Antibody Fv mutants against NifT

The target is the putative nitrogen fixation protein NifT from Gammaproteobacteria: MANIILRQRADGMHCYIAKKDLEAKVTFLEFDRPDYWGGRIELESGQDWFIAPLTARPAFPVTLRAKKCES

The starting Fv, with heavy (HC) and light (LC) chains each numbered sequentially: VH: QVQLVQSGAEVKKPGASVKVSCKASGYTVNPLAAHWVRQAPGQGLEWVGWIYIGLGITFYAQKFRGRVTMTRDTSISTAYMELSRLRSDDTAVYYCARQFITKNKILDRYWGRGTLVTVSS VL: QAVLTQPPSVSGAPGQRVTISCTGSSSPSGIFIVGHWYQQLPGTAPKLLIYGAKYRPSGVPDRFSGSKSGTSASLAITGLQAEDEADYYCQSSSMLDWDYVFGGGTQLTVL

Predicted complex (target, then binder):
């Protein structure tokens, strides 16, 4: 489990992983709905992470707990 | 539309283990999370944990860590909760509460009817 | 671990409005979002009544409403009916900790 920060920028959504001091563009989000948001998140770095889905889209920037997916 | 069928009541002795199942039936397509919630006689609801079915990712309430294991078998649309080292205060009705998605509509918190687990010497 | 506090009981006469409060601790588990409400009729499984603090699932009457402020949430029932006599539970929807917790429950009596 790690804390991640998601930000919307002009070129898309970016993910900062504080524990690793890494930032990467988000290339995929499993659920991006007003009523269900989160799930598997894919980063430009090639890493996949999991965010427990929320029942609403959060306001950005947002800090969330995430678990790195094993490949 | 979605129907949940839980396994039948069980009587266990202290120290034993129990595995409760929760099978989904119907033509709804994709499972999301399955939560397990228990209710001791005359008591409130207590969250045990959840499993994200597609990835098998689990998270358990601190009280149950080390004694609970949640698994699933996607080929039969079934979620499982196993609780070990049972004691008398584990006597409760154990509910599954499952989420599904159909054509981008979330079907949130379908509840099974519960499984009574009685732990007595 | 977060704690959600509900009054143990509330009561109201038919046709009246009642509210049920749910107050969450923000420490030591961090910031805490109270979001779901469940109704449990005697001898039955719980039923989702409100999700995301204020949204009603299909089939839940509009006389049930939810709101939140900070770490507190409130369920309001207007036009109280005899069949509303049940236990009501709030649940944290905070995904920041992946940890869910129920409030202690509130027994609603219709007088």
């Amino acid at each position: 489990m790690a804390n991640i920060i998601l930000r919307q920028r002009a070129d898309g959504m970016h993910c900062y992983i504080a524990k690793k001091d890494l930032e990467a563009k988000v290339t995929f989000l499993e659920f991006d709905r007003p009523d269900y948001w989160g799930g598997r998140i894919e980063l430009e770095s090639g890493q996949d992470w999991f965010i427990a889905p929320l029942t609403a889209r959060p306001a950005f920037p947002v800090t969330l707990r995430a678990k790195k997916c094993e490949s | 539309q979605v129907q949940l069928v839980q396994s039948g009541a069980e009587v266990k002795k202290p120290g034993a283990s129990v595995k409760v199942s929760c099978k989904a039936s119907g033509y709804t397509v994709n499972p999301l999370a399955a939560h397990w919630v228990r209710q001791a006689p005359g008591q409130g609801l207590e969250w045990v944990g959840w499993i994200y079915i597609g990835l098998g990712i689990t998270f358990y309430a601190q009280k149950f860590r080390g004694r609970v294991t949640m698994t699933r078998d996607t080929s039969i649309s079934t979620a499982y909760m196993e609780l070990s080292r049972l004691r008398s205060d584990d006597t409760a009705v154990y509910y599954c509460a499952r989420q599904f998605i159909t054509k981008n509509k979330i079907l949130d918190r379908y509840w099974g009817r519960g499984t009574l687990v009685t732990v007595s010497s | 671990q977060a704690v959600l506090t509900q009054p143990p009981s509330v009561s109201g006469a038919p046709g009246q409005r009642v509210t049920i409060s749910c107050t969450g601790s923000s420490s030591p588990s961090g910031i805490f979002i109270v979001g779901h409400w469940y109704q449990q009729l005697p001898g039955t499984a719980p039923k989702l009544l409100i999700y995301g603090a204020k949204y009603r699932p299909s089939g839940v009457p509009d006389r049930f409403s939810g709101s939140k402020s900070g770490t507190s949430a409130s369920l309001a029932i207007t036009g109280l009916q005899a069949e509303d006599e049940a236990d009501y539970y709030c649940q944290s929807s905070s995904m920041l900790d992946w940890d869910y917790v129920f409030g202690g429950g509130t027994q609603l009596t219709v007088l």

All structures and binding outcomes here are computed predictions, not laboratory measurements.

Mutant 1. HC I57T is predicted to impair binding. In the starting design, which remains the parent, this CDR-H2 isoleucine rests against target F50. The mutant cannot be placed reliably, but a smaller, more polar threonine is plausibly a poorer partner for an aromatic ring.

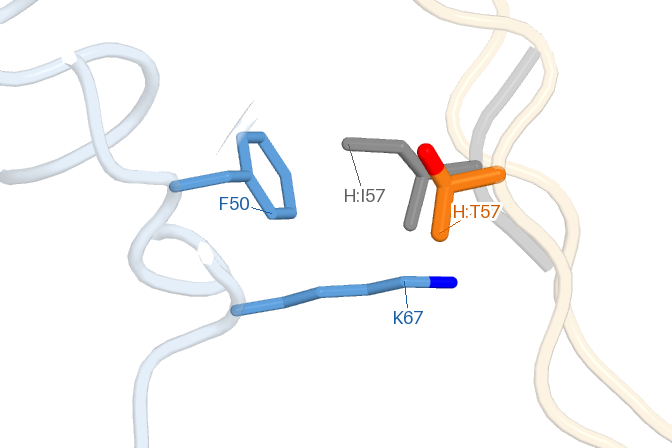
HC I57T laid onto the parent's pose near target F50 and K67, with the old side chain gray, the new one orange and target residues blue. The close-ups each come from a single predicted structure, whose polar contacts are dashed; the discussion ignores those that don't recur across predictions.

Mutant 2. HC N104Q leaves predicted affinity about the same and is not kept. The CDR-H3 asparagine has a backbone hydrogen bond to target R33, whereas glutamine only grazes that residue, suggesting that this bond contributes little.

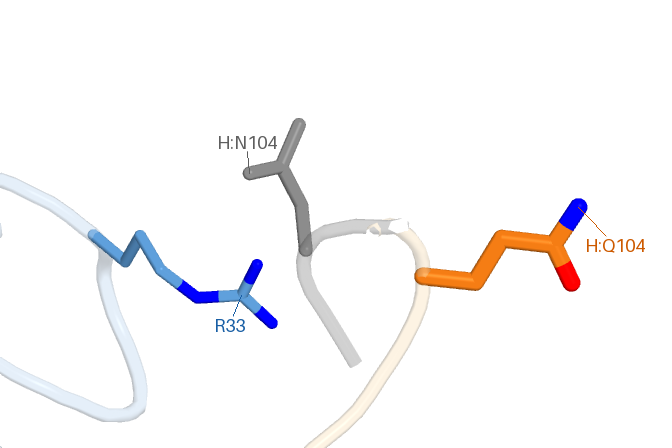
HC N104Q beside target R33.

Mutant 3. With HC Y52E, HC N104W and LC W98Y, predicted affinity is lower. In the parent, HC Y52 hydrogen-bonds to target E30 and touches F50, while LC W98 in CDR-L3 lies across target M1, F50, I51, A52, A66 and K67 and bonds to the R65 backbone. Replacing either aromatic could cost packing, but the new pose is uncertain, and their effects cannot be separated from the added bulk at HC 104.

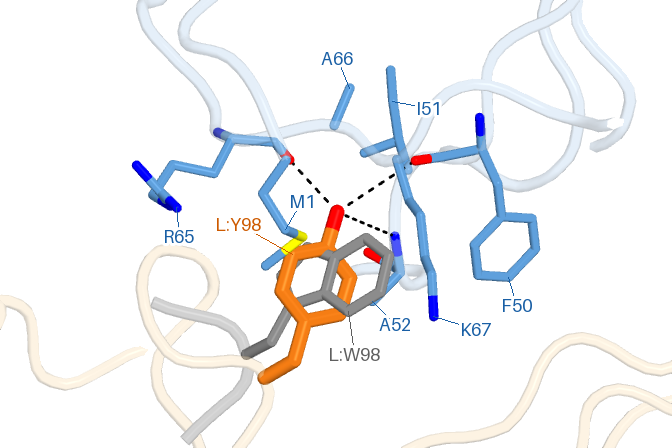
LC W98Y among target M1, F50, I51, A52, R65, A66 and K67.

Mutant 4. HC L32F, HC Q99V and LC Y51D together are predicted to impair binding. HC L32 in CDR-H1 originally sits against target F31 and Y36, HC Q99 in CDR-H3 skims target Y36, and framework residue LC Y51 has no stable contact. Phenylalanine may be too large for the leucine's place, though no dependable pose confirms this.

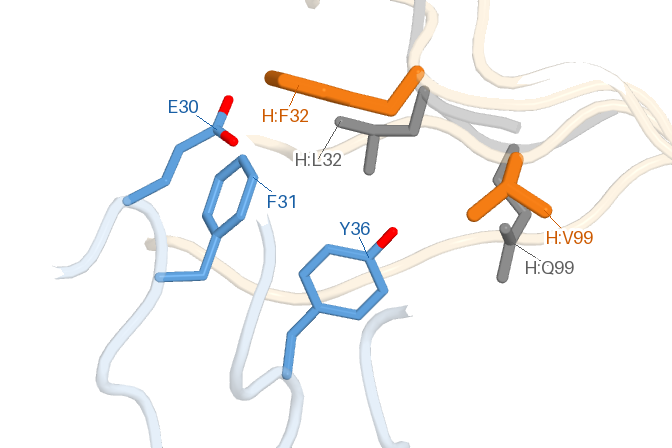
HC L32F and Q99V laid onto the parent's pose near target E30, F31 and Y36.

Mutant 5. Combining HC L32F, L55V and Q99F lowers predicted affinity. These mutations put larger rings near target Y36 and shorten a CDR-H2 leucine that touches target F50. HC L32F is shared with the previous mutant, but it is not isolated in either, and the new contacts are again unresolved.

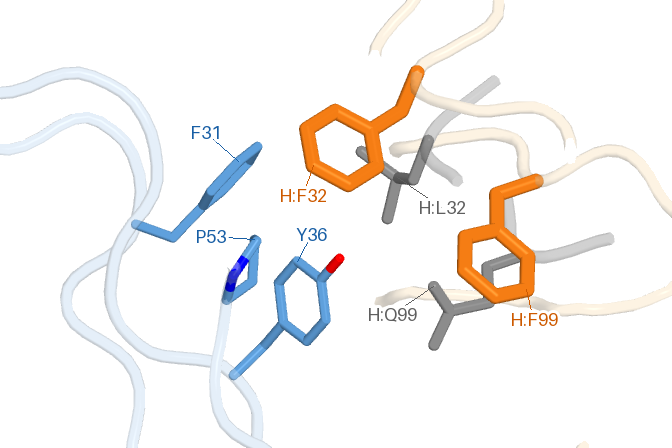
HC L32F and Q99F with target F31, Y36 and P53.

Mutant 6. HC N104S makes little difference to predicted binding, and the parent stays. The pose is too uncertain to tell whether the backbone bond to target R33 survives. Since glutamine and serine are both tolerated, the asparagine side chain seems dispensable.

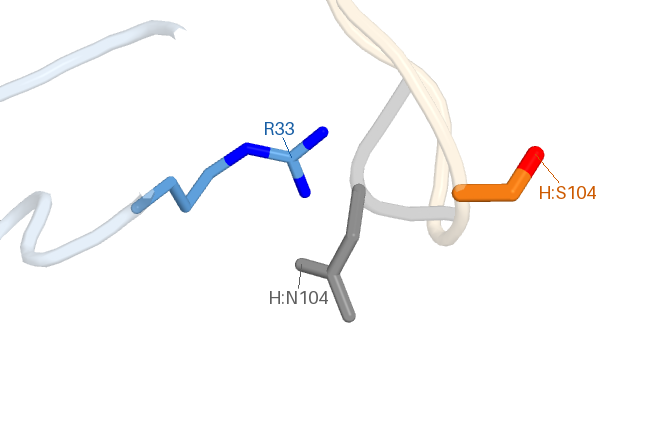
HC N104S beside target R33.

Mutant 7. LC S93Q is predicted to improve binding, and this mutant becomes the parent. The CDR-L3 serine has no consistent contact, whereas glutamine hydrogen-bonds to the backbone of target P53 and lies against L54. Its extra length probably brings an amide within reach of the target's main chain. The bond between HC N104 and target R33 disappears.

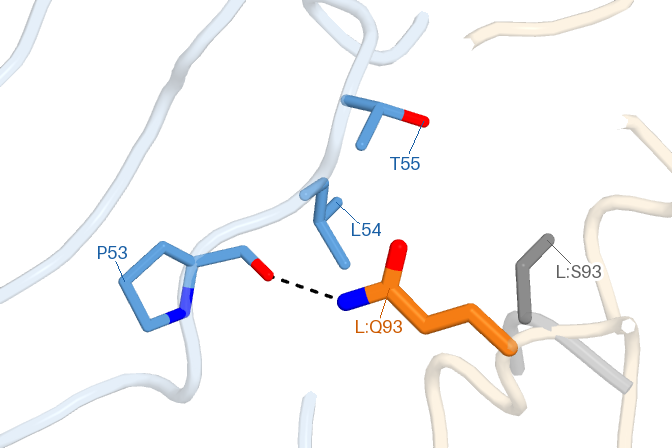
LC S93Q with target P53, L54 and T55.

Mutant 8. Predicted affinity holds level with HC Q99Y, which is not retained. The parent's glutamine now hydrogen-bonds to target Y36, and tyrosine replaces that bond with packing. HC I106 loses its contact with target Y36, while contacts with target F31 and R33 form elsewhere, so gains and losses may cancel.

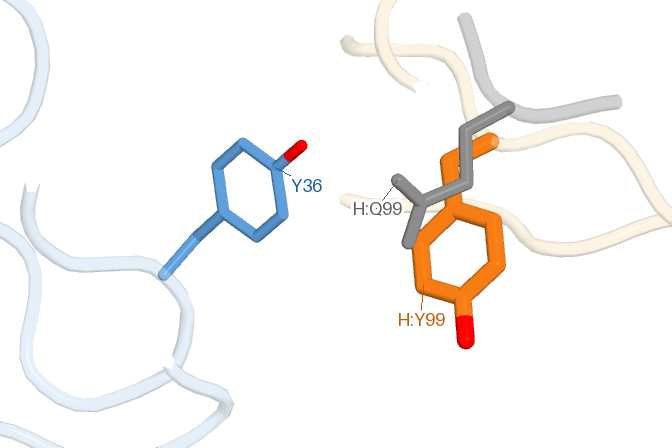
HC Q99Y beside target Y36.

Mutant 9. HC I57D, HC R109K and LC L96K give much lower predicted affinity. In the parent, HC I57 covers target F50 and LC L96 meets target T63 and L64, while HC R109 has no lasting contact. The mutant's placement is unreliable, but charges at these largely nonpolar sites are a likely cause, since burying a charge strips away its water.

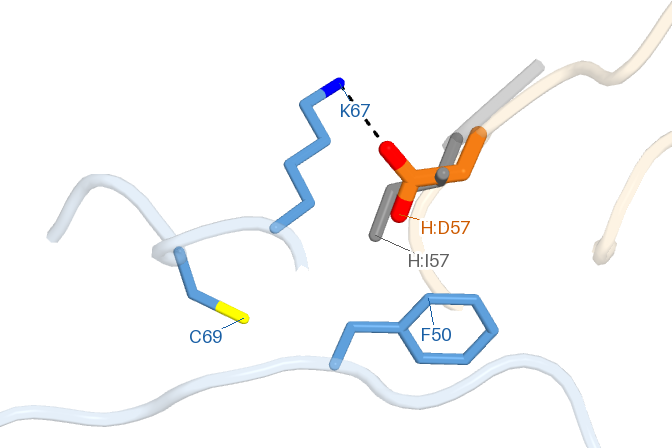
HC I57D near target F50, K67 and C69.

Mutant 10. HC Y52V alone is predicted to impair binding. Valine still touches target F50 but cannot make tyrosine's hydrogen bond to target E30. Nonpolar contact alone therefore seems insufficient at this CDR-H2 position, consistent with a role for tyrosine's reach and hydroxyl group.

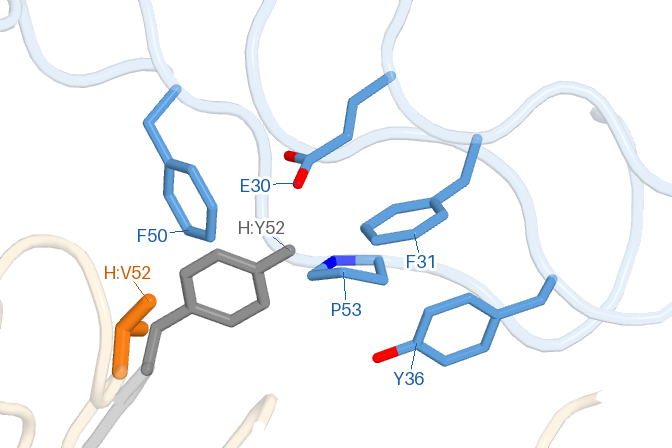
HC Y52V with target E30, F31, Y36, F50 and P53.

Mutant 11. HC I57V, HC I106G and LC Y51H leave predicted binding essentially unchanged and are not carried forward. Valine preserves the contact with target F50, and histidine preserves the one LC Y51 now makes with target D35. Glycine gives up packing against target Y36, but neighboring HC L107 takes it over. Valine resembles threonine in size, so its tolerance here suggests that HC 57 mainly needs to be nonpolar.

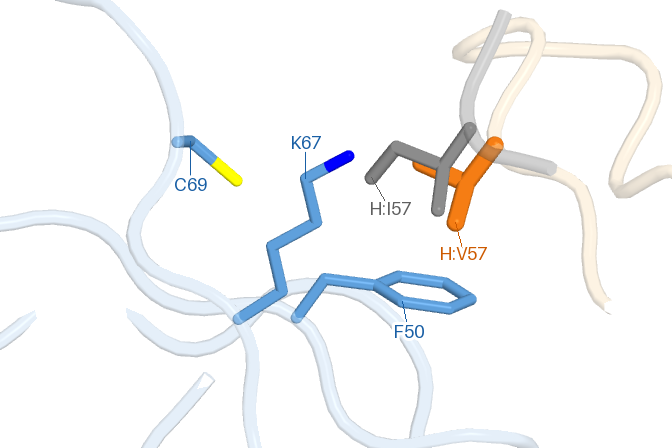
HC I57V near target F50, K67 and C69.

Mutant 12. With HC T58Q, HC L107I and LC K54D, predicted affinity is higher, and all three join the parent. None of these positions, in CDR-H2, CDR-H3 and CDR-L2 respectively, steadily touches the target before or after. Elsewhere, HC N104 regains its backbone bond to target R33, and LC Y51 bonds to the target D35 backbone and meets T55. The effect may be indirect, and the contacts do not reveal which mutation matters.

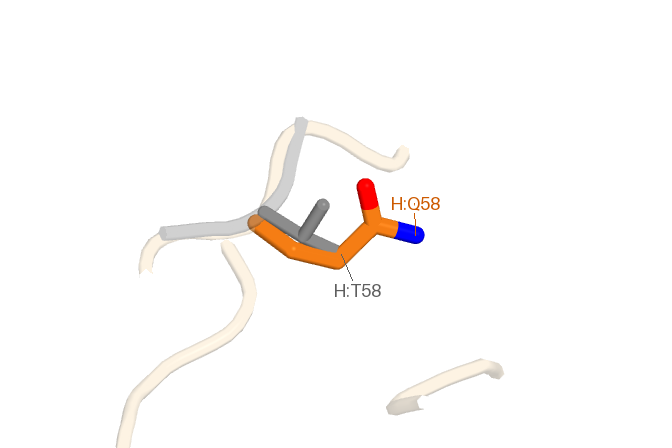
HC T58Q, with no target residue close enough to be drawn.

Mutant 13. HC A33L is predicted to improve binding greatly, giving a new parent. The CDR-H1 alanine makes no stable contact, but leucine reaches the nonpolar ring of target P53, probably filling unused space. CDR-H3 contacts shift too: HC Q99 hydrogen-bonds to target Y36 as HC I106 leaves it, HC I107 meets target R33, and the backbone bond to that arginine passes from HC N104 to K105.

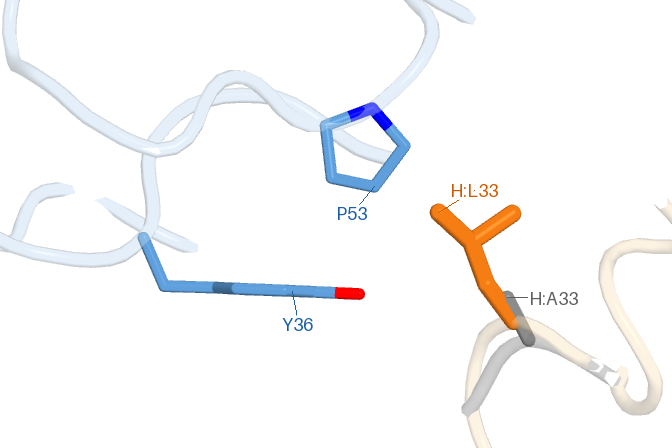
HC A33L with target Y36 and P53.

Mutant 14. HC L32Y, L55V and R109P sharply lower predicted affinity. Tyrosine loses the leucine's contacts with target F31 and Y36, valine only brushes target F50 and R40, and proline drops a faint contact with target D35 and Y36. The bond from HC Q99 to target Y36 and the packing of HC I107 against target R33 also vanish. Poorer fit and a proline-constrained CDR-H3 could both contribute.

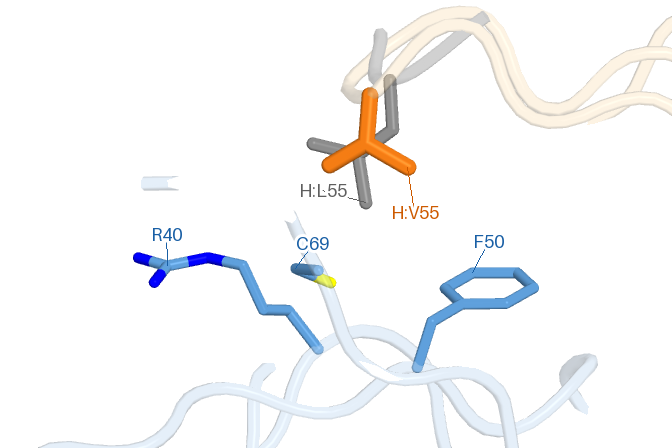
HC L55V near target R40, F50 and C69.

Mutant 15. HC K105G, LC P28N and LC F32M are neutral for predicted binding, so the parent stands. Glycine keeps the bond to target R33, as a backbone interaction needs no side chain. Neither CDR-L1 position engages the target before or after, and LC L96 loses contact with target T63 at no evident cost.

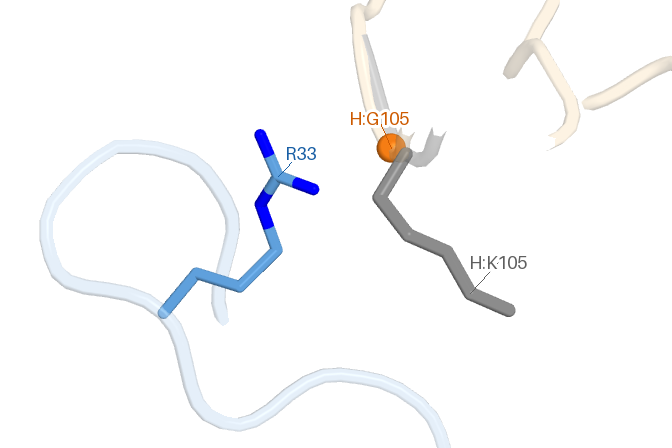
HC K105G beside target R33.

Mutant 16. LC Y55L has about the same predicted affinity as the parent and is not adopted. The CDR-L2 tyrosine has no regular contact and leucine scarcely reaches target D35, which suggests a peripheral position.

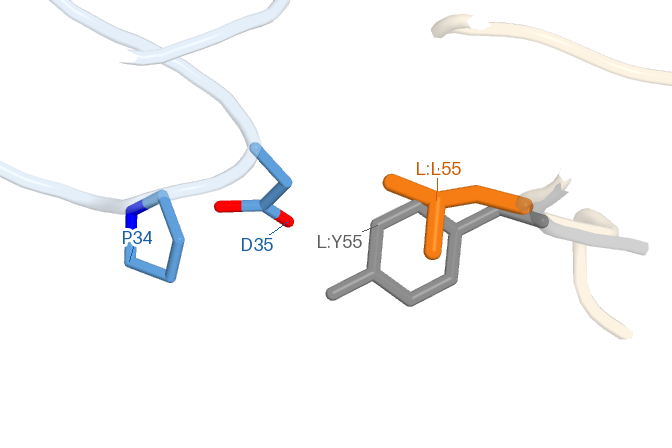
LC Y55L near target P34 and D35.

The best design is mutant 13, which carries HC A33L, T58Q and L107I with LC K54D and S93Q. Its modelled interface is confident, and its predicted affinity is far higher than that of the starting Fv.

Its sequence: VH: QVQLVQSGAEVKKPGASVKVSCKASGYTVNPLLAHWVRQAPGQGLEWVGWIYIGLGIQFYAQKFRGRVTMTRDTSISTAYMELSRLRSDDTAVYYCARQFITKNKIIDRYWGRGTLVTVSS VL: QAVLTQPPSVSGAPGQRVTISCTGSSSPSGIFIVGHWYQQLPGTAPKLLIYGADYRPSGVPDRFSGSKSGTSASLAITGLQAEDEADYYCQSQSMLDWDYVFGGGTQLTVL

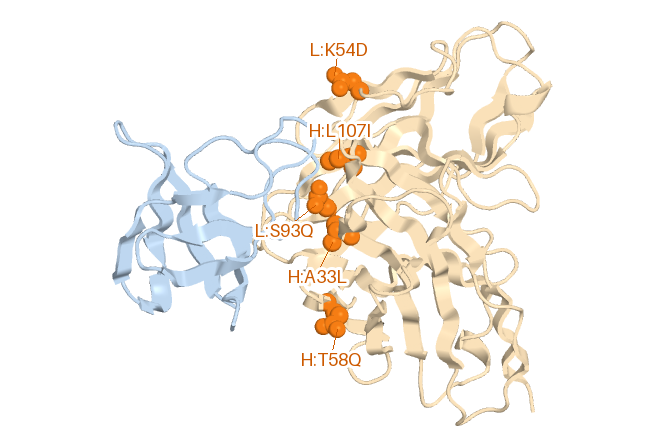
The final complex, with the target pale blue, the binder pale orange and side chains that differ from the start as orange spheres.

Against NifT, the predictions favor nonpolar coverage of the target surface around F50, P53, L54 and L64. HC W50, Y52, L55 and I57 and LC W98 gather around target F50, while LC M95 and L96 cover target L64. The clearest gains come from side chains long enough to reach the target's P53 loop: leucine at HC 33 for the proline ring, and glutamine at LC 93 for hydrogen bonds to target P53 and, in the final model, T55.

The predictions also favor tyrosine at HC 52 to reach target E30, and probably leucine at HC 32 against target F31 and Y36. Side chains seem to matter less at HC 104 and 105, where the bond to target R33 runs through the backbone. They argue against polar residues at HC 57 and against shrinking HC Y52. With less certainty, because the evidence comes from combined mutations, they disfavor aromatics at HC 32, smaller residues at HC 55 or LC 98, a charge at LC 96 and proline at HC 109.